# Side-chain edits in a minibinder against a DUF192 domain-containing protein

The target is a DUF192 domain-containing protein from Castellaniella.

Target sequence: MRLYCARSFAARLLGLRLWPDWGVRPRGLLLPECRAVHTLGLAQSVDLVFLDAAGRIVAARRQAGPGGYVFCRRARAVVELPAGYCARPDWRAQVEAAGRARKIVV

Starting binder sequence: SEVERLVREVRRAIEELKEHLRANAARMSDEQLAEVRFAIGHSEDLLADAERELRRGELSPANGARYLRQLIAYVRFVLANN

All structures and binding outcomes described here are computed predictions, not measurements.

## Trial 1: D45S

Problem: What happens when D45S replaces an aspartate in the binder's second helix with a small, neutral serine?

Solution: The modelled interaction gets much stronger. Asp45 only grazes target Arg12, whereas Ser45 hydrogen-bonds to it, suggesting that a well-placed hydroxyl serves better here than a negative charge. Elsewhere, binder Tyr67 replaces Leu71 in packing against target Leu13, and binder Val78 eases off target Tyr69. This variant becomes the working design.

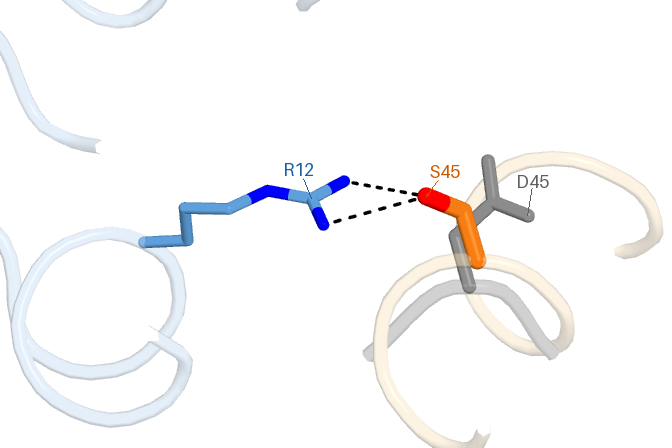
D45S beside target Arg12, with the old side chain in gray, the new one in orange and the target residue in blue. These views use one predicted model apiece and draw its polar contacts as dashes; the description keeps to bonds found in a majority of the models.

## Trial 2: F77R

Problem: F77R trades an aromatic ring in the binder's third helix for a positive charge. How does the design respond?

Solution: It underperforms badly in silico. Phe77 rests against target Tyr69, while the arginine variant has no reliably predicted binding position. A charged group is probably costly to bury on this surface. Phe77 stays.

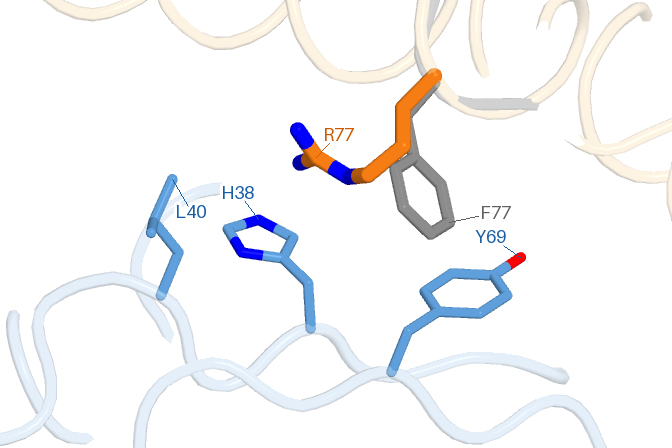
F77R overlaid on the earlier design's pose, near target His38, Leu40 and Tyr69.

## Trial 3: L71V

Problem: What does shortening a leucine in helix 3, through L71V, do to the binder?

Solution: The edit is expected to reduce affinity sharply. Leu71 only brushes target Phe9 and Leu13, yet with valine the binding arrangement becomes uncertain. Such light contacts do not explain the loss; leucine may help support the binder's own fold. The edit is dropped.

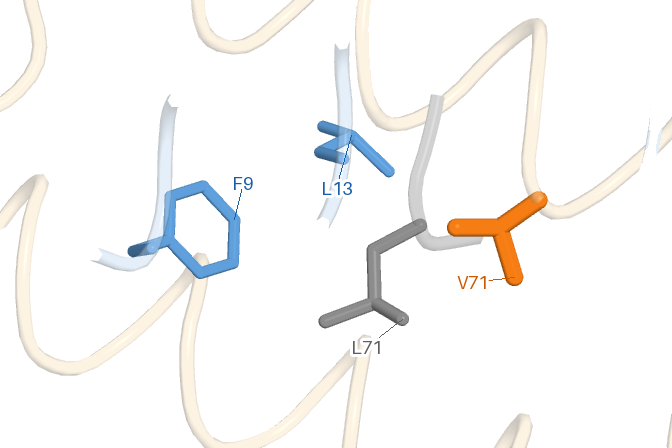
L71V with target Phe9 and Leu13.

## Trial 4: E31S

Problem: How does the binder fare when E31S puts serine near the start of helix 2?

Solution: It is expected to be a much weaker binder. Glu31 lies against target Phe71, which Ser31 hardly reaches. Glutamate's methylene groups likely provide useful surface for the ring. Binder Val78 regains its packing with target Tyr69, but the working design keeps Glu31.

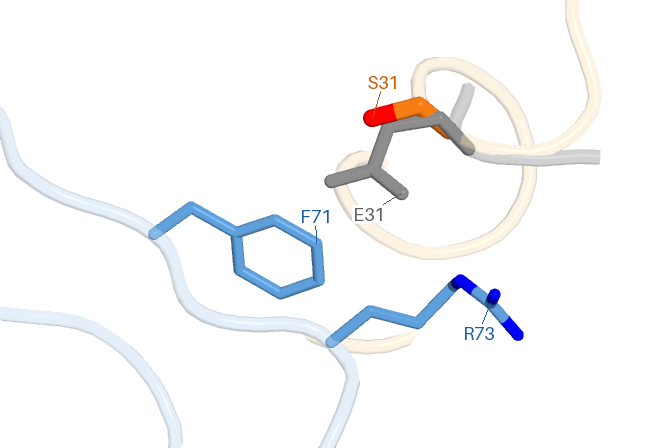
E31S near target Phe71 and Arg73.

## Trial 5: A50I

Problem: A50I adds hydrophobic bulk to helix 2. What is the effect?

Solution: The modelled interaction gets far weaker. Ala50's methyl group sits against target Phe9, and the isoleucine variant cannot be placed with confidence. Several binder side chains already surround that ring, so a branched residue probably crowds it. Ala50 remains.

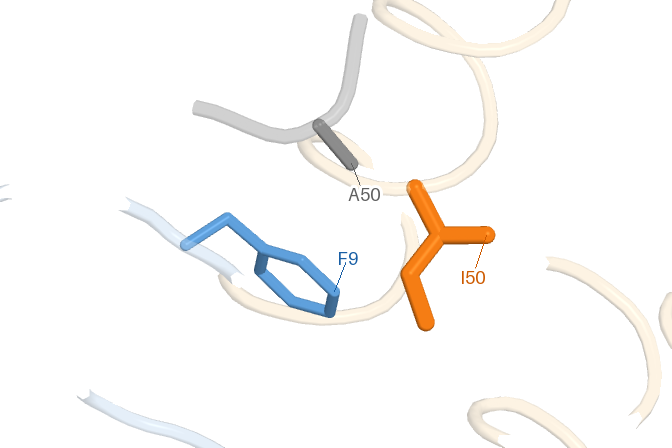
A50I next to target Phe9.

## Trial 6: L46A

Problem: What follows when L46A trims a helix 2 side chain to a methyl group?

Solution: Predicted affinity falls steeply. Leu46 contacts both Phe9 and Arg12 of the target, while alanine yields no dependable model of the complex. Trimming it plausibly leaves a gap between the ring and the arginine's hydrocarbon stem. Leu46 is retained.

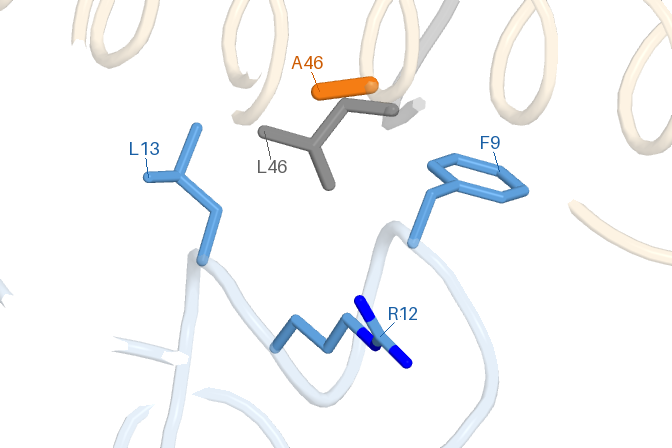
L46A among target Phe9, Arg12 and Leu13.

## Trial 7: E35M

Problem: E35M exchanges a helix 2 glutamate for methionine. How does this compare with the working design?

Solution: The variant outperforms it in silico. Glu35 packs against target Tyr69 and Phe71 and hydrogen-bonds to the tyrosine. Met35 gives up that bond but still touches both rings, which may prefer its flexible, nonpolar chain. Binder Tyr74 now hydrogen-bonds to target Tyr69, and binder Phe77 reaches target Leu40. E35M joins D45S in the working design.

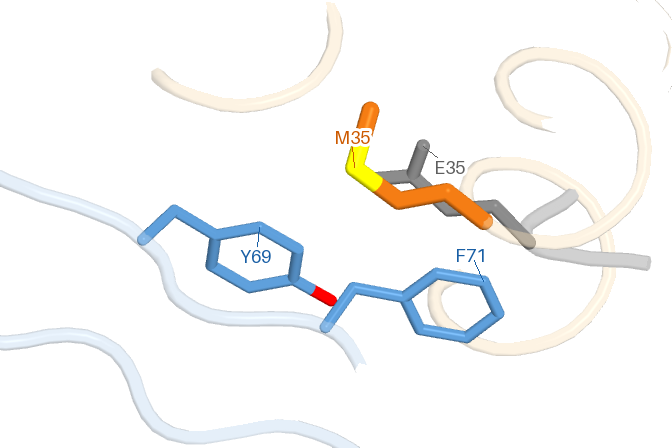
E35M beside target Tyr69 and Phe71.

## Trial 8: E53N

Problem: What does E53N, a shorter and uncharged side chain late in helix 2, change?

Solution: A much weaker binder is expected. Glu53 lies along target Ser8 and Phe9 and hydrogen-bonds to the latter's backbone. With asparagine, the prediction settles on no trustworthy arrangement, perhaps because the shorter chain cannot reach that backbone. The edit is set aside.

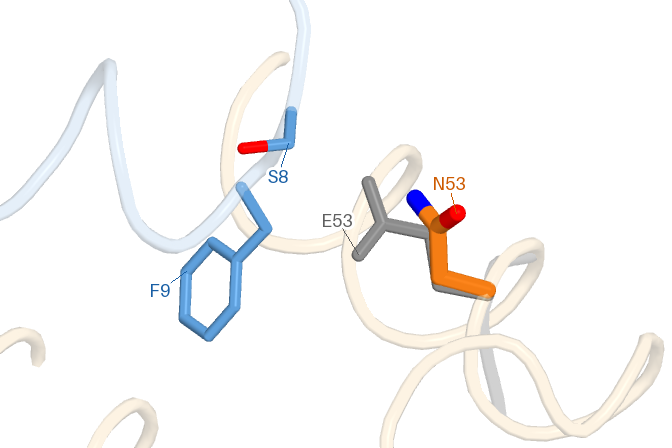
E53N superimposed on the earlier design's pose, with target Ser8 and Phe9.

## Trial 9: F77M

Problem: How does F77M, which puts a flexible nonpolar chain in helix 3, affect the design?

Solution: The modelled interaction is essentially unchanged. Phe77 contacts target Leu40, Gly68 and Tyr69, while Met77 keeps only the tyrosine. Considered alongside F77R, this suggests that nonpolar character matters more here than the ring itself. With no clear gain, Phe77 stays.

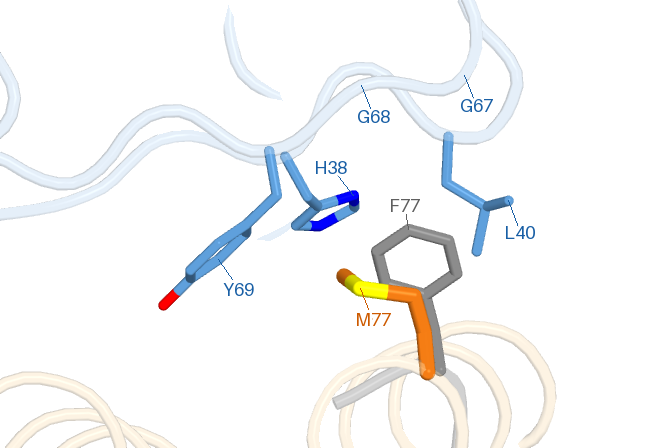
F77M with target His38, Leu40, Gly67, Gly68 and Tyr69.

## Trial 10: Y67R

Problem: Y67R swaps a helix 3 tyrosine for arginine. Where does that leave the binder?

Solution: It greatly underperforms the working design in silico. Tyr67 covers target Phe9, Ala10, Leu13 and Leu14; the arginine variant lacks a credible bound position. This wholly nonpolar patch seems better matched to a broad ring than to a charge. Tyr67 is kept.

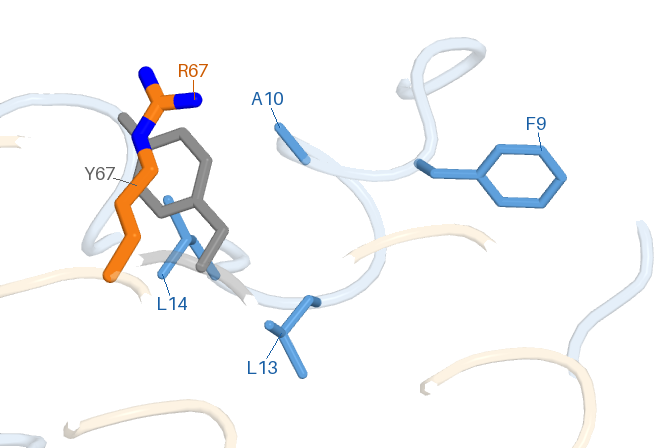
Y67R facing target Phe9, Ala10, Leu13 and Leu14.

## Trial 11: E53F

Problem: What if binder position 53 becomes aromatic, through E53F?

Solution: This is expected to reduce affinity greatly. Glu53's contacts with target Ser8 and Phe9 give way to an unreliable model. Phenylalanine offers plenty of surface, but its side chain cannot replace the hydrogen bond to the target backbone. With E53N, this points to a need for both reach and polarity, and Glu53 remains.

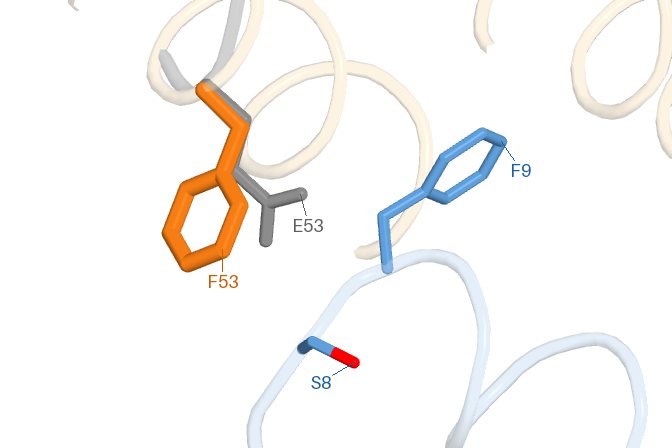
E53F laid over the earlier design's pose, beside target Ser8 and Phe9.

## Trial 12: L71V

Problem: How does L71V behave now that the working design includes Met35?

Solution: Again the modelled interaction gets much weaker. By this stage Leu71 packs against target Leu13, and the valine variant still cannot be positioned reliably. Valine's shorter reach or poorer fit to helical geometry could be responsible. Leucine is retained.

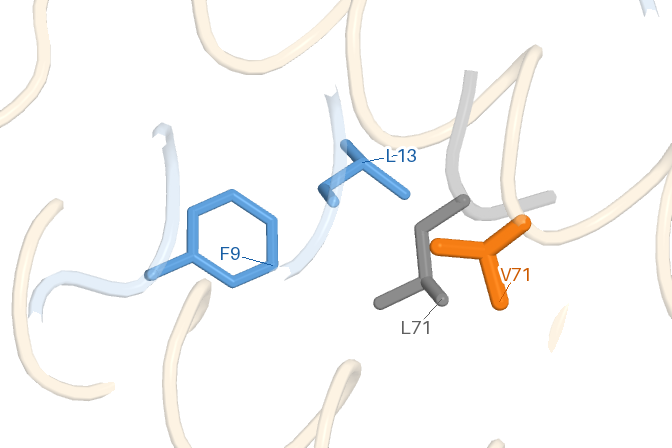
L71V alongside target Phe9 and Leu13.

## Trial 13: D49Q

Problem: D49Q turns a helix 2 acid into a longer, neutral amide. What results?

Solution: The variant is expected to be a far weaker binder. Asp49 touches target Phe9 and forms a salt bridge with target Arg12. Gln49 keeps the ring contact and hydrogen-bonds to the backbone of target Arg7, but the salt bridge disappears, as does binder Glu31's packing against target Phe71. The new bond apparently cannot repay these losses, so Asp49 stays.

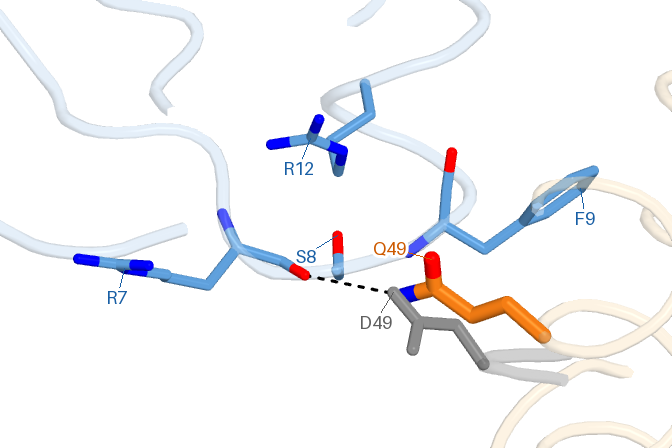
D49Q with target Arg7, Ser8, Phe9 and Arg12.

## Trial 14: F38N

Problem: What comes of F38N, which substitutes a small polar residue for a ring in helix 2?

Solution: Computed binding weakens drastically. Phe38 nestles among target Cys34, Arg35, Ala36 and Phe71, whereas no convincing complex emerges with asparagine. The amide is probably too small and too polar to fill that space. The edit is discarded.

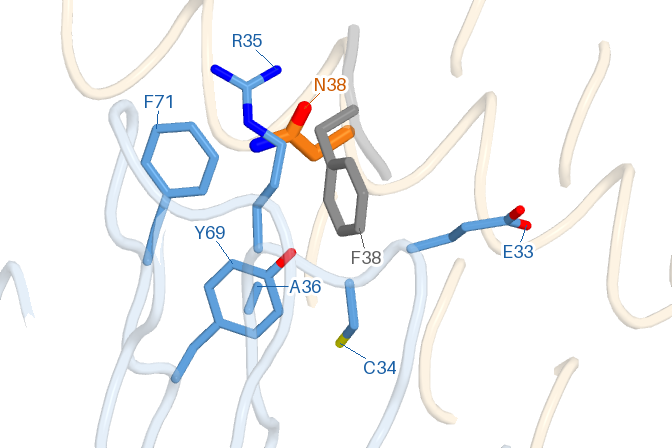
F38N overlaid on the earlier design's pose, near target Cys34, Arg35, Ala36 and Phe71.

## Trial 15: V78Y

Problem: V78Y places a large aromatic residue near the end of helix 3. How does it perform?

Solution: It underperforms by a wide margin in silico. Val78 skims target Tyr69, and Tyr78 merely skims target Ala36 instead. Binder Glu53 and Tyr67 lose packing with target Phe9 and Leu13 respectively, and binder Tyr74 loses its hydrogen bond to target Tyr69. The added bulk may shift the whole binder. Val78 remains.

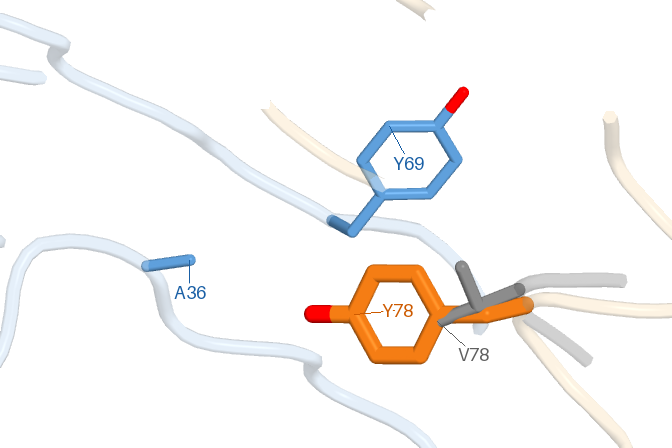
V78Y near target Ala36 and Tyr69.

## Trial 16: L46V

Problem: What is the effect of L46V, a smaller reduction in size than L46A?

Solution: It too is expected to reduce affinity substantially. Like leucine, Val46 contacts target Phe9 and Arg12, but binder Glu53 stops packing against that phenylalanine. The contacts only partly explain so large a drop. Both substitutions suggest that leucine's full length matters, and Leu46 is kept.

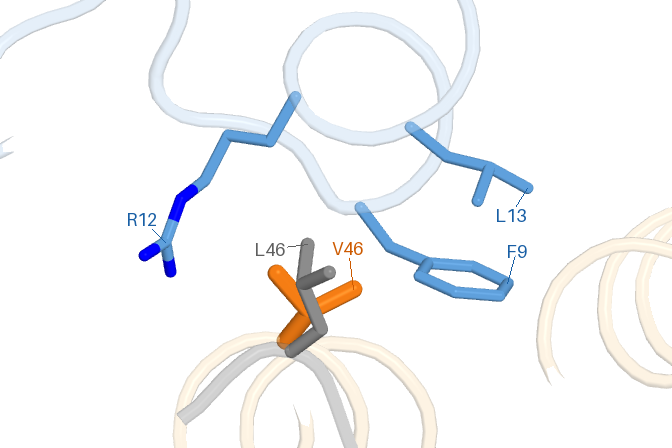
L46V beside target Phe9, Arg12 and Leu13.

## Trial 17: F38L

Problem: F38L removes the ring at binder position 38 while keeping it hydrophobic. What happens?

Solution: The modelled interaction becomes far weaker. Phe38 spans target Cys34, Arg35, Ala36 and Phe71, but leucine leaves the binder's placement unresolved. Since asparagine and leucine both fare poorly, the site seems to need the ring's size and flat shape. Phe38 stays.

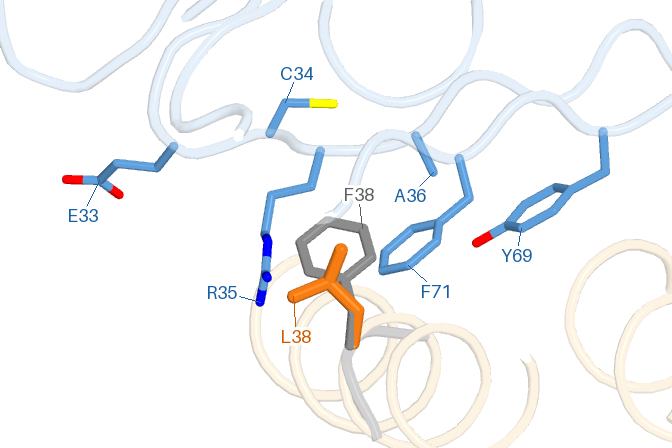
F38L superimposed on the earlier design's pose, with target Cys34, Arg35, Ala36 and Phe71.

## Trial 18: Y74V

Problem: How does the design respond when Y74V replaces a helix 3 tyrosine with compact valine?

Solution: The edit is expected to enhance affinity. Tyr74 packs against target His38 and Tyr69 and hydrogen-bonds to the latter; Val74 keeps only the histidine contact. However, binder Gln70 now packs against target Leu13 and His38 and hydrogen-bonds to the backbone of target Leu40. The smaller residue may let helix 3 settle closer. Y74V is carried forward.

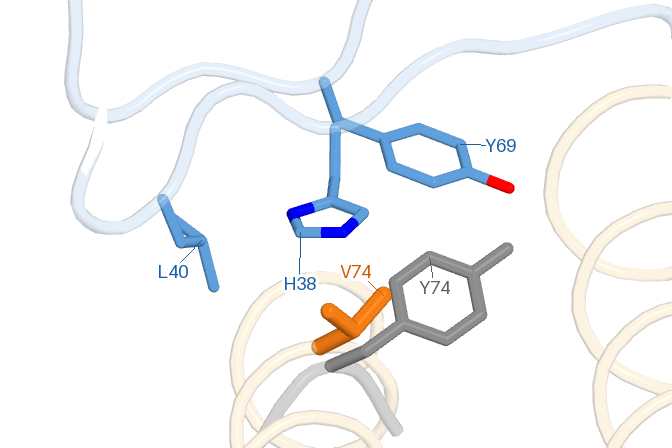
Y74V with target His38, Leu40 and Tyr69.

## What the target wants from a binder

The best design overall combines D45S, E35M and Y74V, and is expected to be a much stronger binder than the starting design.

Final sequence: SEVERLVREVRRAIEELKEHLRANAARMSDEQLAMVRFAIGHSESLLADAERELRRGELSPANGARYLRQLIAVVRFVLANN

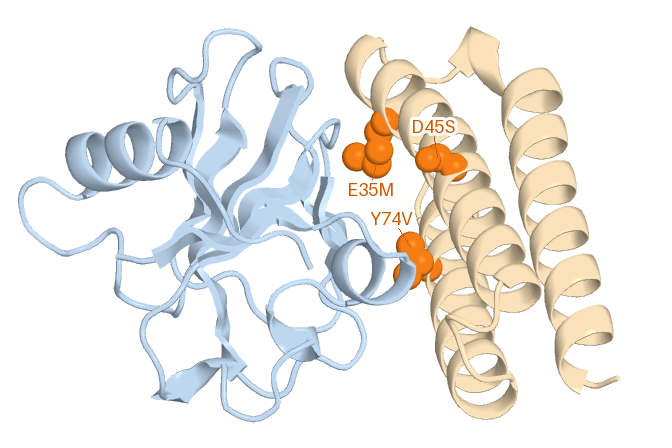
The whole final complex, with the target in pale blue, the binder in pale orange and side chains that differ from the start as orange spheres.

Around target Phe9 and its neighbouring leucines, the predictions favor closely fitted hydrophobic residues on the binder: leucines at 46 and 71, a small alanine at 50 and an aromatic Tyr67. They also favor specific polar partners, with binder Ser45 and Asp49 engaging target Arg12, and binder Glu53 reaching the backbone of target Phe9.

Around target Tyr69 and Phe71, the models prefer a binder with a long side chain at 31, methionine at 35, phenylalanine at 38 and a nonpolar residue, phenylalanine or methionine, at 77. Compact valine is favored over tyrosine at both 74 and 78.

The predictions argue against arginine at binder positions 67 and 77, extra bulk at 50 and 78, shorter side chains at 31, 46 and 71, and removal of the ring at 38 or the acids at 49 and 53.